# Reshaping a nanobody against a DUF1874 protein

The surface this nanobody covers has a helical stretch bearing both polar and greasy side chains, an adjoining loop with exposed backbone, and a small patch of β-strand. It belongs to a DUF1874 domain-containing protein from *Vulcanisaeta souniana*.

The target sequence: MTEILLLNALPLNAISQGEVVIKARRISPEEARRIIEGKQLRSFIGHEATANALSILLGVNVPTNRANATLTKGSEALIIVLVQRLPEGQVIRSVEEVLRFFQLWHVKVE

The starting nanobody, a 125-residue VHH: DVQLVESGGGLVNPGGSLRLSCAASGRTISDNLMGWFRQAPGKEREFVVAINRSGVTLDAVSLEGRFTISRDNAKNTVYLQINSLRPEDTAVYYCASGDGGTVVPVSAEKSYDYWGQGTLVTVSS

Folding the sequences together gives this model.
């Protein structure tokens, strides 16, 4: 019912209606944890490193899923965005480390 | 049928270390969410640390990194390393398993569908 989608991107072809308003706000992991409290989550993150990063930020088990998301008016998402190249061979283990390479966005489709 | 059997509990001195084991049968630990919880006398059971199928570890911030989860996939066994033991670490420690493919918070008991019977750790005062 109240479901939040976990995404690594928002391509326009994922939006099922021809005209929408997209409200997007960059948020902290603390705010994201509050937003997801009591909600069902669904992952559409295809890469293991990205899913692992989001798991660390949220304190949630986030498995990979290569399915395509569909968004409609009323859809709500958390989008994790890579903003810097990941270190080769280095395992990221903390929220602070993840935030060096990723940003987290809260998105509502209206 | 899924069984989780904890072992390695006992009486230890403050400042010491202890390694607990959780032997699993009926479920492959490397495919699933595995966690450790503990319950001190008179308190609610609380989250300690978890490891997901990708090997990501997530621990309770309040425990200051003294608790480390690891696994041996060949033995289908999960471990909890407890360092710098304190009297407040006295508790029954439980191993738990949840579906690795489900998007769930690691600190919530309802994320886990199988539980061991627990092993007692007593830290002398």
């Amino acid at each position: 019912m109240t479901e939040i989608l976990l995404l690594n991107a928002l391509p326009l072809n994922a939006i099922s209606q021809g005209e929408v308003v997209i409200k997007a706000r960059r948020i902290s992991p603390e705010e994201a944890r509050r937003i997801i409290e009591g909600k069902q989550l669904r992952s559409f993150i295809g890469h293991e490193a990205t899913a692992n990063a989001l798991s660390i930020l949220l304190g949630v088990n986030v498995p990979t899923n290569r399915a395509n998301a569909t968004l409609t008016k009323g859809s709500e998402a958390l989008i994790i965005v890579l903003v810097q190249r990941l270190p080769e061979g280095q395992v990221i283990r903390s929220v602070e480390e993840v935030l060096r390479f990723f940003q987290l966005w809260h998105v509502k489709v209206e | 049928d899924v069984q989780l059997v904890e072992s390695g509990g006992g009486l230890v001195n403050p400042g010491g270390s202890l390694r607990l084991s959780c032997a699993a049968s009926g479920r492959t630990i490397s495919d699933n969410l595995m966690g450790w919880f503990r319950q001190a006398p008179g308190k609610e059971r609380e989250f300690v640390v978890a490891i997901n199928r990708s090997g990501v570890t997530l621990d309770a911030v309040s425990l200051e990194g003294r608790f480390t989860i690891s696994r041996d996939n060949a033995k289908n066994t999960v471990y909890l390393q407890i360092n710098s033991l304190r009297p407040e670490d006295t508790a029954v420690y439980y191993c738990a398993s949840g579906d690795g493919g489900t998007v769930v918070p690691v600190s919530a008991e309802k994320s886990y569908d199988y539980w061991g019977q627990g092993t007692l750790v007593t830290v002398s005062s």

On the target, the helical part supplies Glu48, Asn52, Ser55 and Ile56, the loop supplies Gly59, Val60, Asn61 and Pro63, and the strands add Leu6, Leu41 and Ser43. The binder meets them mainly through its CDR2 and CDR3 loops. Numbering runs sequentially along each chain and follows no antibody scheme.

Every structure and binding outcome here is a computer prediction, with nothing measured at the bench. In each round, a script makes one swap in the best design so far, which we call the template.

## Round 1: P105A

With P105A in place, the target is predicted to be engaged less well than by the template, our starting design. Pro105 in CDR3 only grazes the target's Gly59 and Val60, and alanine does the same, so the contacts don't explain the drop. Proline's ring restricts the backbone, however, and may hold the neighbouring residues in a useful shape. Proline stays.

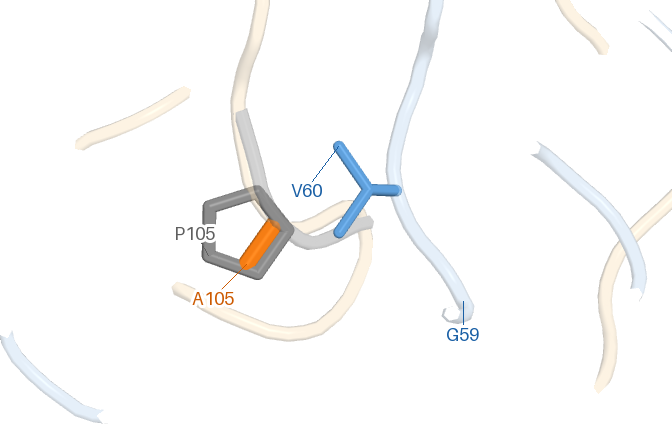
P105A beside target Gly59 and Val60, with the old side chain in gray, the new one in orange and the target's residues in blue. Only one of the repeated predictions is pictured each time, with dashes for its possible hydrogen bonds; the text follows the consensus of the predictions, so the two can differ.

## Round 2: N52Y

The binder is altered by N52Y, and its predicted grip loosens sharply. The binder's own Asn52, in CDR2, hydrogen-bonds to the target's Asn61. With tyrosine there, the complex cannot be modelled with confidence. The large aromatic ring may simply need more room than this spot offers, and the swap is dropped.

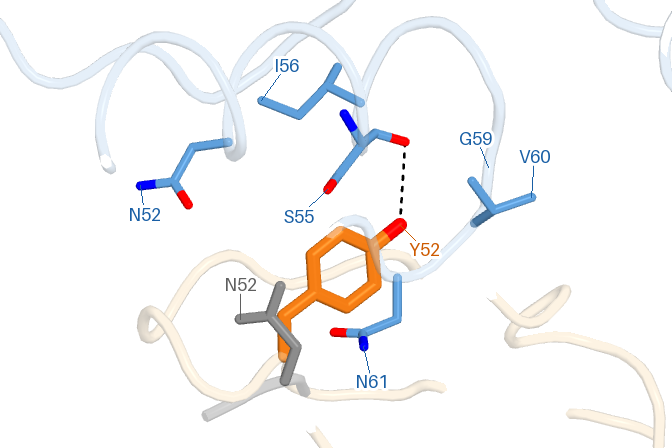
The binder's N52Y swap, with target Asn52, Ser55, Ile56 and Gly59 through Asn61.

## Round 3: V56N

The V56N variant is expected to be far less able to bind. Val56 in CDR2 rests against Asn52 and Ile56 of the target's helix, and asparagine keeps only the first of these. Elsewhere, the binder's Ser54 loses its hydrogen bond to target Glu48, and its Val106 no longer sits against target Gly59. A polar amide is probably a poor partner for greasy isoleucine, and losing that contact may unsettle the wider fit. Valine stays.

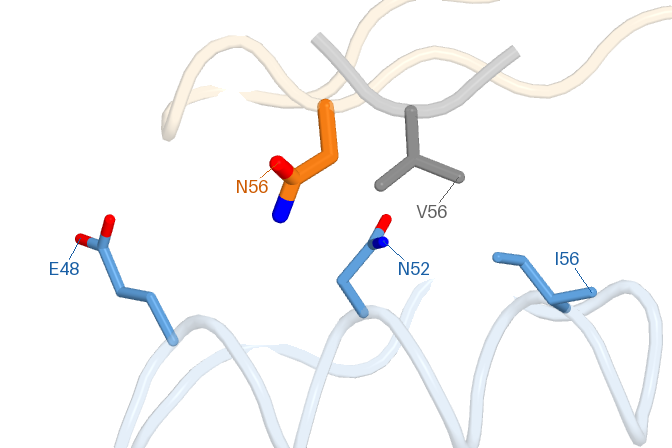
V56N with target Glu48, Asn52 and Ile56.

## Round 4: V103P

With V103P, modelled engagement of the target is much worse than the template's. Val103 in CDR3 nestles against the target's Leu41 and Pro63, a hydrophobic patch well suited to valine. The proline variant has no reliable placement on the target. Proline changes the side chain's shape and also constrains the backbone, and either could be the trouble. The template is unchanged.

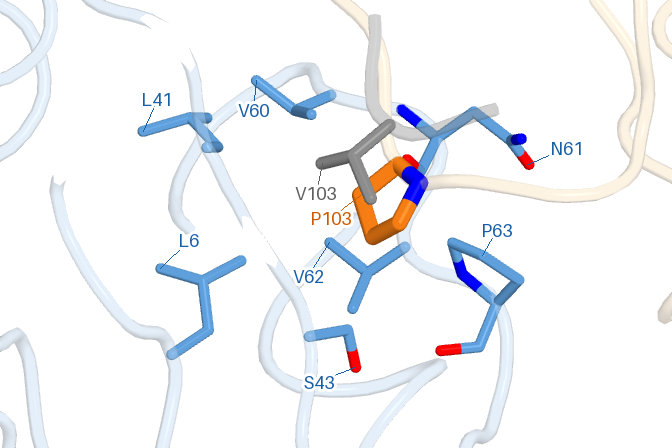
V103P laid onto the template's pose, among target residues including Leu6, Leu41, Ser43 and Pro63.

## Round 5: V106Y

Swapping in V106Y greatly weakens the binder's computed hold. Val106 in CDR3 makes a backbone-to-backbone hydrogen bond with the target's Gly59 while lying snugly against Gly59, Val60 and Asn61. No trustworthy binding arrangement emerges for tyrosine. Where two backbones run this close, a bulky ring plausibly forces them apart, and valine is kept.

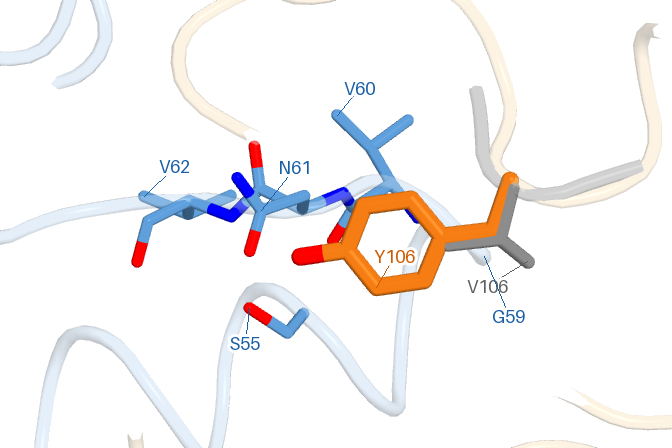
V106Y overlaid on the template's pose, with target Ser55 and Gly59 through Val62.

## Round 6: T102R

The T102R variant is predicted to leave the binder better able to bind. Thr102 in CDR3 hydrogen-bonds through its backbone to the target's Asn61, and arginine keeps that bond without adding a new contact. The contacts therefore don't account for the gain, although a bond made through the backbone can leave the side chain free to vary. Arg102 is carried forward in the new template.

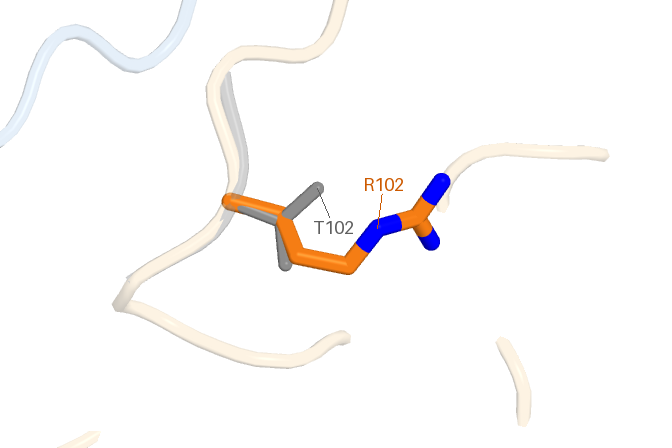
The T102R swap, with no target residue near enough to be drawn.

## Round 7: V104Y

With V104Y added, the target is predicted to be engaged far more poorly than by the new template. Val104 in CDR3 pairs its backbone with that of the target's Asn61 through a hydrogen bond. Tyrosine could in principle make the same bond, yet its variant cannot be placed with any certainty. Perhaps the ring crowds its surroundings or reshapes CDR3, so a backbone contact is no guarantee that any side chain will do. The swap is discarded.

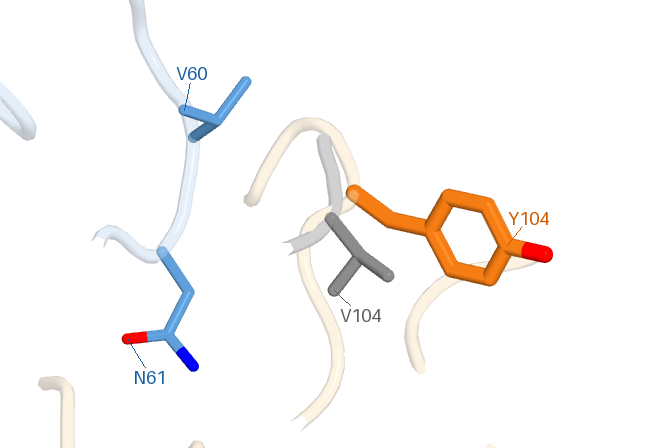
V104Y next to target Val60 and Asn61.

## Round 8: V106T

The binder takes on V106T, and its modelled grip slackens drastically. Valine's close fit along the target's Gly59, Val60 and Asn61 gives way to an uncertain pose. Threonine is nearly the same size and shape as valine, with a hydroxyl in place of a methyl, so bulk cannot explain both this result and the tyrosine one. The position seems to need a side chain that is nonpolar as well as compact. Val106 remains.

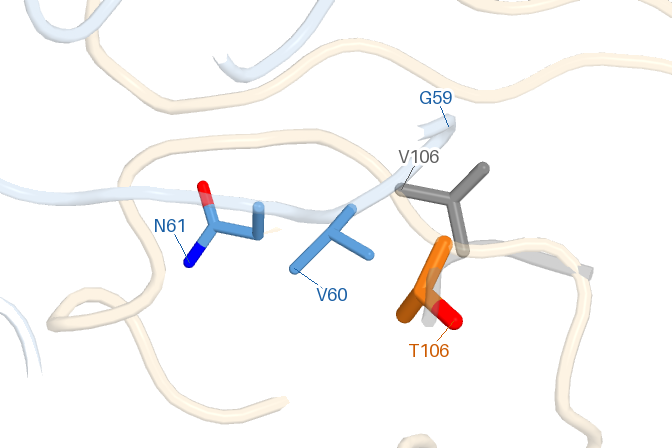
V106T laid onto the template's pose, beside target Gly59, Val60 and Asn61.

## Round 9: P105G

The P105G variant is expected to bind much less well. Like proline and alanine before it, glycine merely brushes the target's Gly59 and Val60, so the contacts again offer no explanation. The series is suggestive, though: alanine frees the backbone somewhat and plainly hurts, while glycine frees it further and hurts badly. Pro105 probably acts as a brace between the binder's Val104 and Val106, and it is retained.

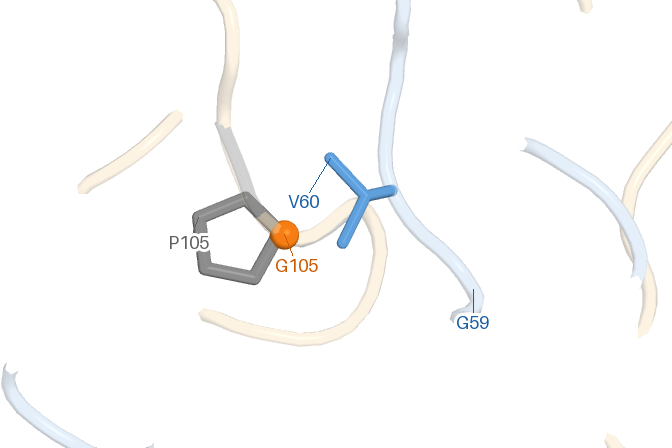
P105G with target Gly59 and Val60.

## Round 10: L58I

With L58I in place, the target is engaged about as well as by the template, according to the prediction. Leu58 in CDR2 leans on the target's Ile56 and Gly59, whereas isoleucine leans on Ser55 and Gly59. Trading one helix contact for its neighbour appears to be an even exchange. With no clear gain, the template keeps leucine.

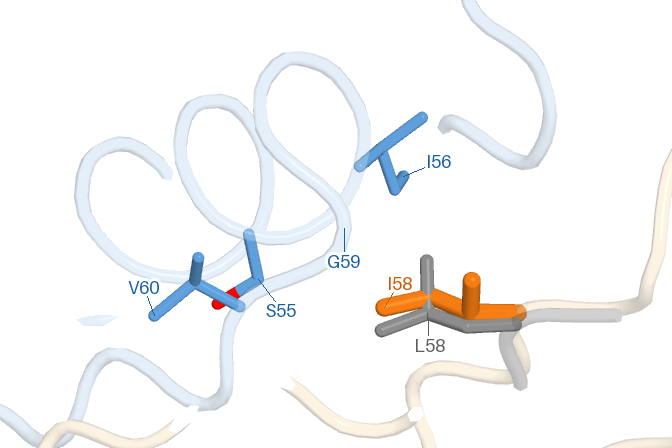
L58I with target Ser55, Ile56, Gly59 and Val60.

## Round 11: L58H

Altering the binder by L58H leaves its predicted grip roughly as it was. Histidine also trades the target's Ile56 for Ser55 while staying against Gly59, which suggests that this position accepts quite different side chains. The hydrogen bond from the binder's Asn52 to target Asn61 disappears too, at no evident net cost. Leucine again stays.

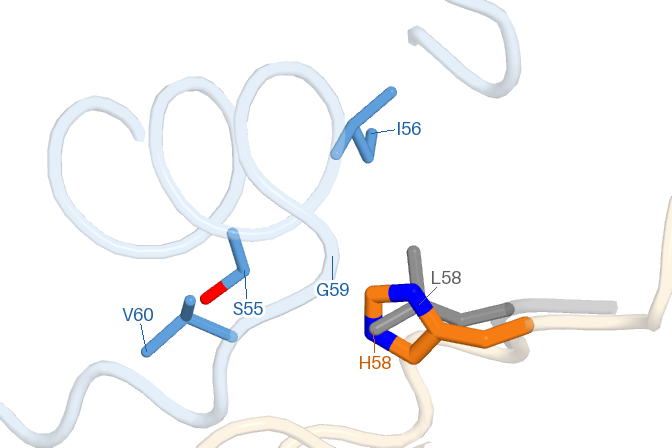
L58H beside target Ser55, Ile56, Gly59 and Val60.

## Round 12: R53K

The R53K variant is computed to be less able to bind. Arg53 in CDR2 has only a glancing contact with the target's Pro63, and lysine makes no consistent contact at all. Both are positively charged, so arginine's longer reach or flat guanidinium group may matter, though so faint a contact is thin evidence. Arginine is kept.

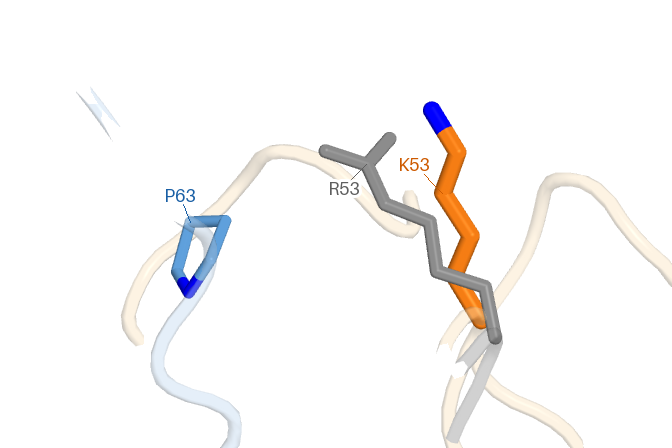
R53K with target Pro63.

## Round 13: N52L

With N52L, predicted engagement of the target improves on the template's. The binder's Asn52 hydrogen-bonds to target Asn61, and leucine instead presses against that same residue. Nearby, the binder's Leu58 picks up a contact with target Ser55.

A close fit may be worth more here than the hydrogen bond, which agrees with the L58H variant shedding that bond without apparent harm. Leucine plausibly fills a space that tyrosine overfills. Leu52 joins Arg102 in the template.

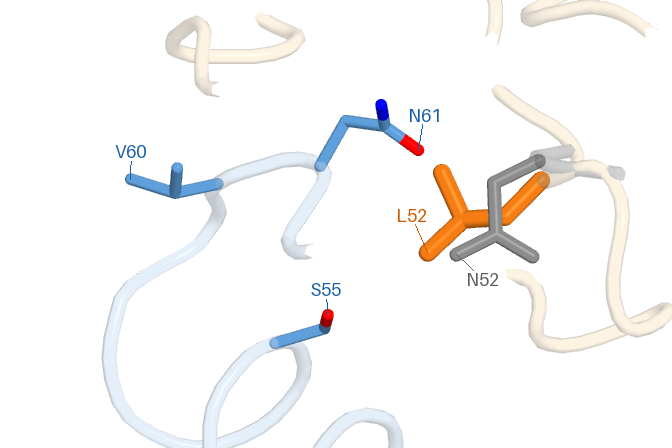
The binder's N52L swap, with target Ser55, Val60 and Asn61.

## Round 14: G100V

The updated template is altered by G100V, and its computed hold becomes far weaker. Gly100 in CDR3 hydrogen-bonds through its backbone to the target's Asn61. Valine preserves that bond, but further along the loop the binder's Val106 loses its close fit against target Gly59 and Asn61. Glycine allows tight turns that branched valine resists, so the swap may distort CDR3 several residues away. Glycine stays.

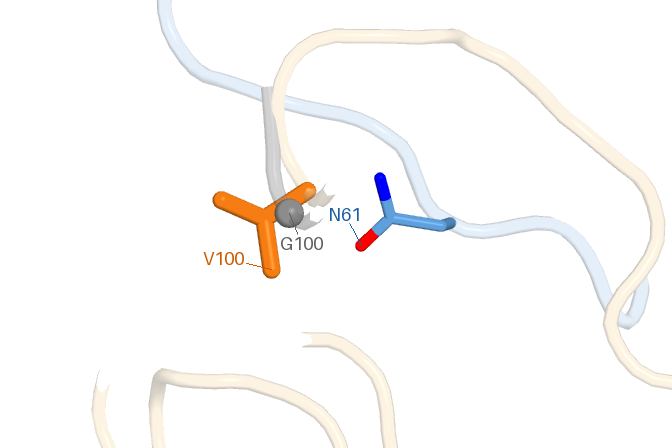
G100V beside target Asn61.

## Round 15: V106G

The V106G variant is predicted to leave the binder far less able to bind. Glycine removes the side chain that lies along the target's Gly59, Val60 and Asn61, and no dependable pose results. It still has the backbone atoms for the hydrogen bond to Gly59, but these are apparently not enough. With larger, more polar and smaller replacements all faring badly, valine seems to supply a closely matched nonpolar shape, and it is kept.

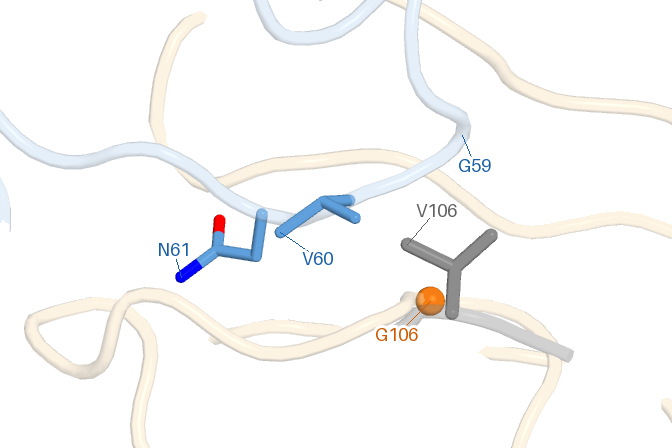
V106G overlaid on the template's pose, with target Gly59, Val60 and Asn61.

## Round 16: S54D

With S54D in place, the target is expected to be engaged much less well than by the template. In the current template, Ser54 of CDR2 sits against the target's Glu48 and hydrogen-bonds to the target's Asn52. Aspartate keeps the hydrogen bond but brings a negative charge close to that of Glu48. Repulsion between the carboxylates is the likely cause, and serine remains.

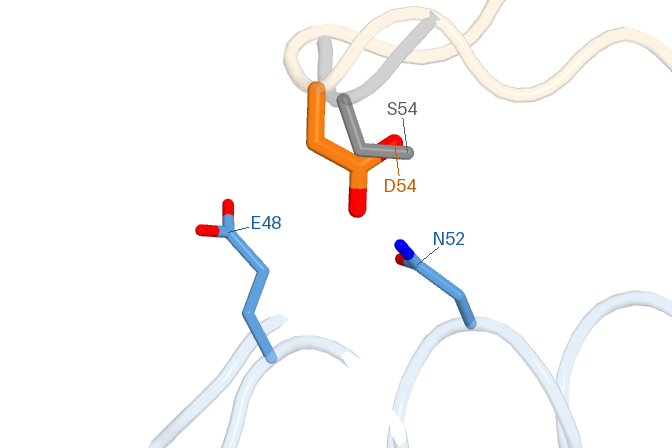
S54D with target Glu48 and Asn52.

## The resulting design: N52L/T102R

The best design overall carries N52L/T102R. It is predicted to bind better than the starting nanobody, and its interface is modelled with confidence.

Its sequence: DVQLVESGGGLVNPGGSLRLSCAASGRTISDNLMGWFRQAPGKEREFVVAILRSGVTLDAVSLEGRFTISRDNAKNTVYLQINSLRPEDTAVYYCASGDGGRVVPVSAEKSYDYWGQGTLVTVSS

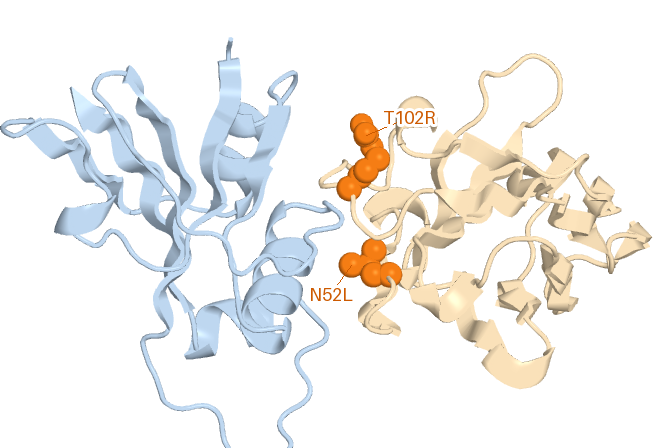
The whole final complex, with the target in pale blue, the binder in pale orange and the N52L/T102R side chains as orange spheres.

## What this target wants from a binder

The predictions favor a CDR3 that follows the target's loop closely. Binder positions 100, 102 and 104 hydrogen-bond through their backbones to target Asn61, and position 106 does so to target Gly59. Valine is preferred at 103, against the target's Leu41 and Pro63, and also at 104 and 106. The binder's Gly100 and Pro105 appear to maintain the loop's shape, while arginine beats threonine at 102 for reasons the contacts leave open.

In CDR2, the predictions favor moderately sized hydrophobic side chains: leucine at 52 against target Asn61, and valine at 56 against target Ile56. They prefer neutral serine to aspartate at 54, and arginine to lysine at 53. Position 58 is more forgiving, taking leucine, isoleucine or histidine about equally well.

The changes to avoid in the binder, as modelled, are a bulky tyrosine at 52, 104 or 106, a polar replacement at 56 or 106, loss of the side chain at 106, and a negative charge beside the target's Glu48. Swaps that alter CDR3's backbone freedom also deserve caution, since predicted binding suffers both from more restrictive residues at 100 and 103 and from more flexible ones at 105.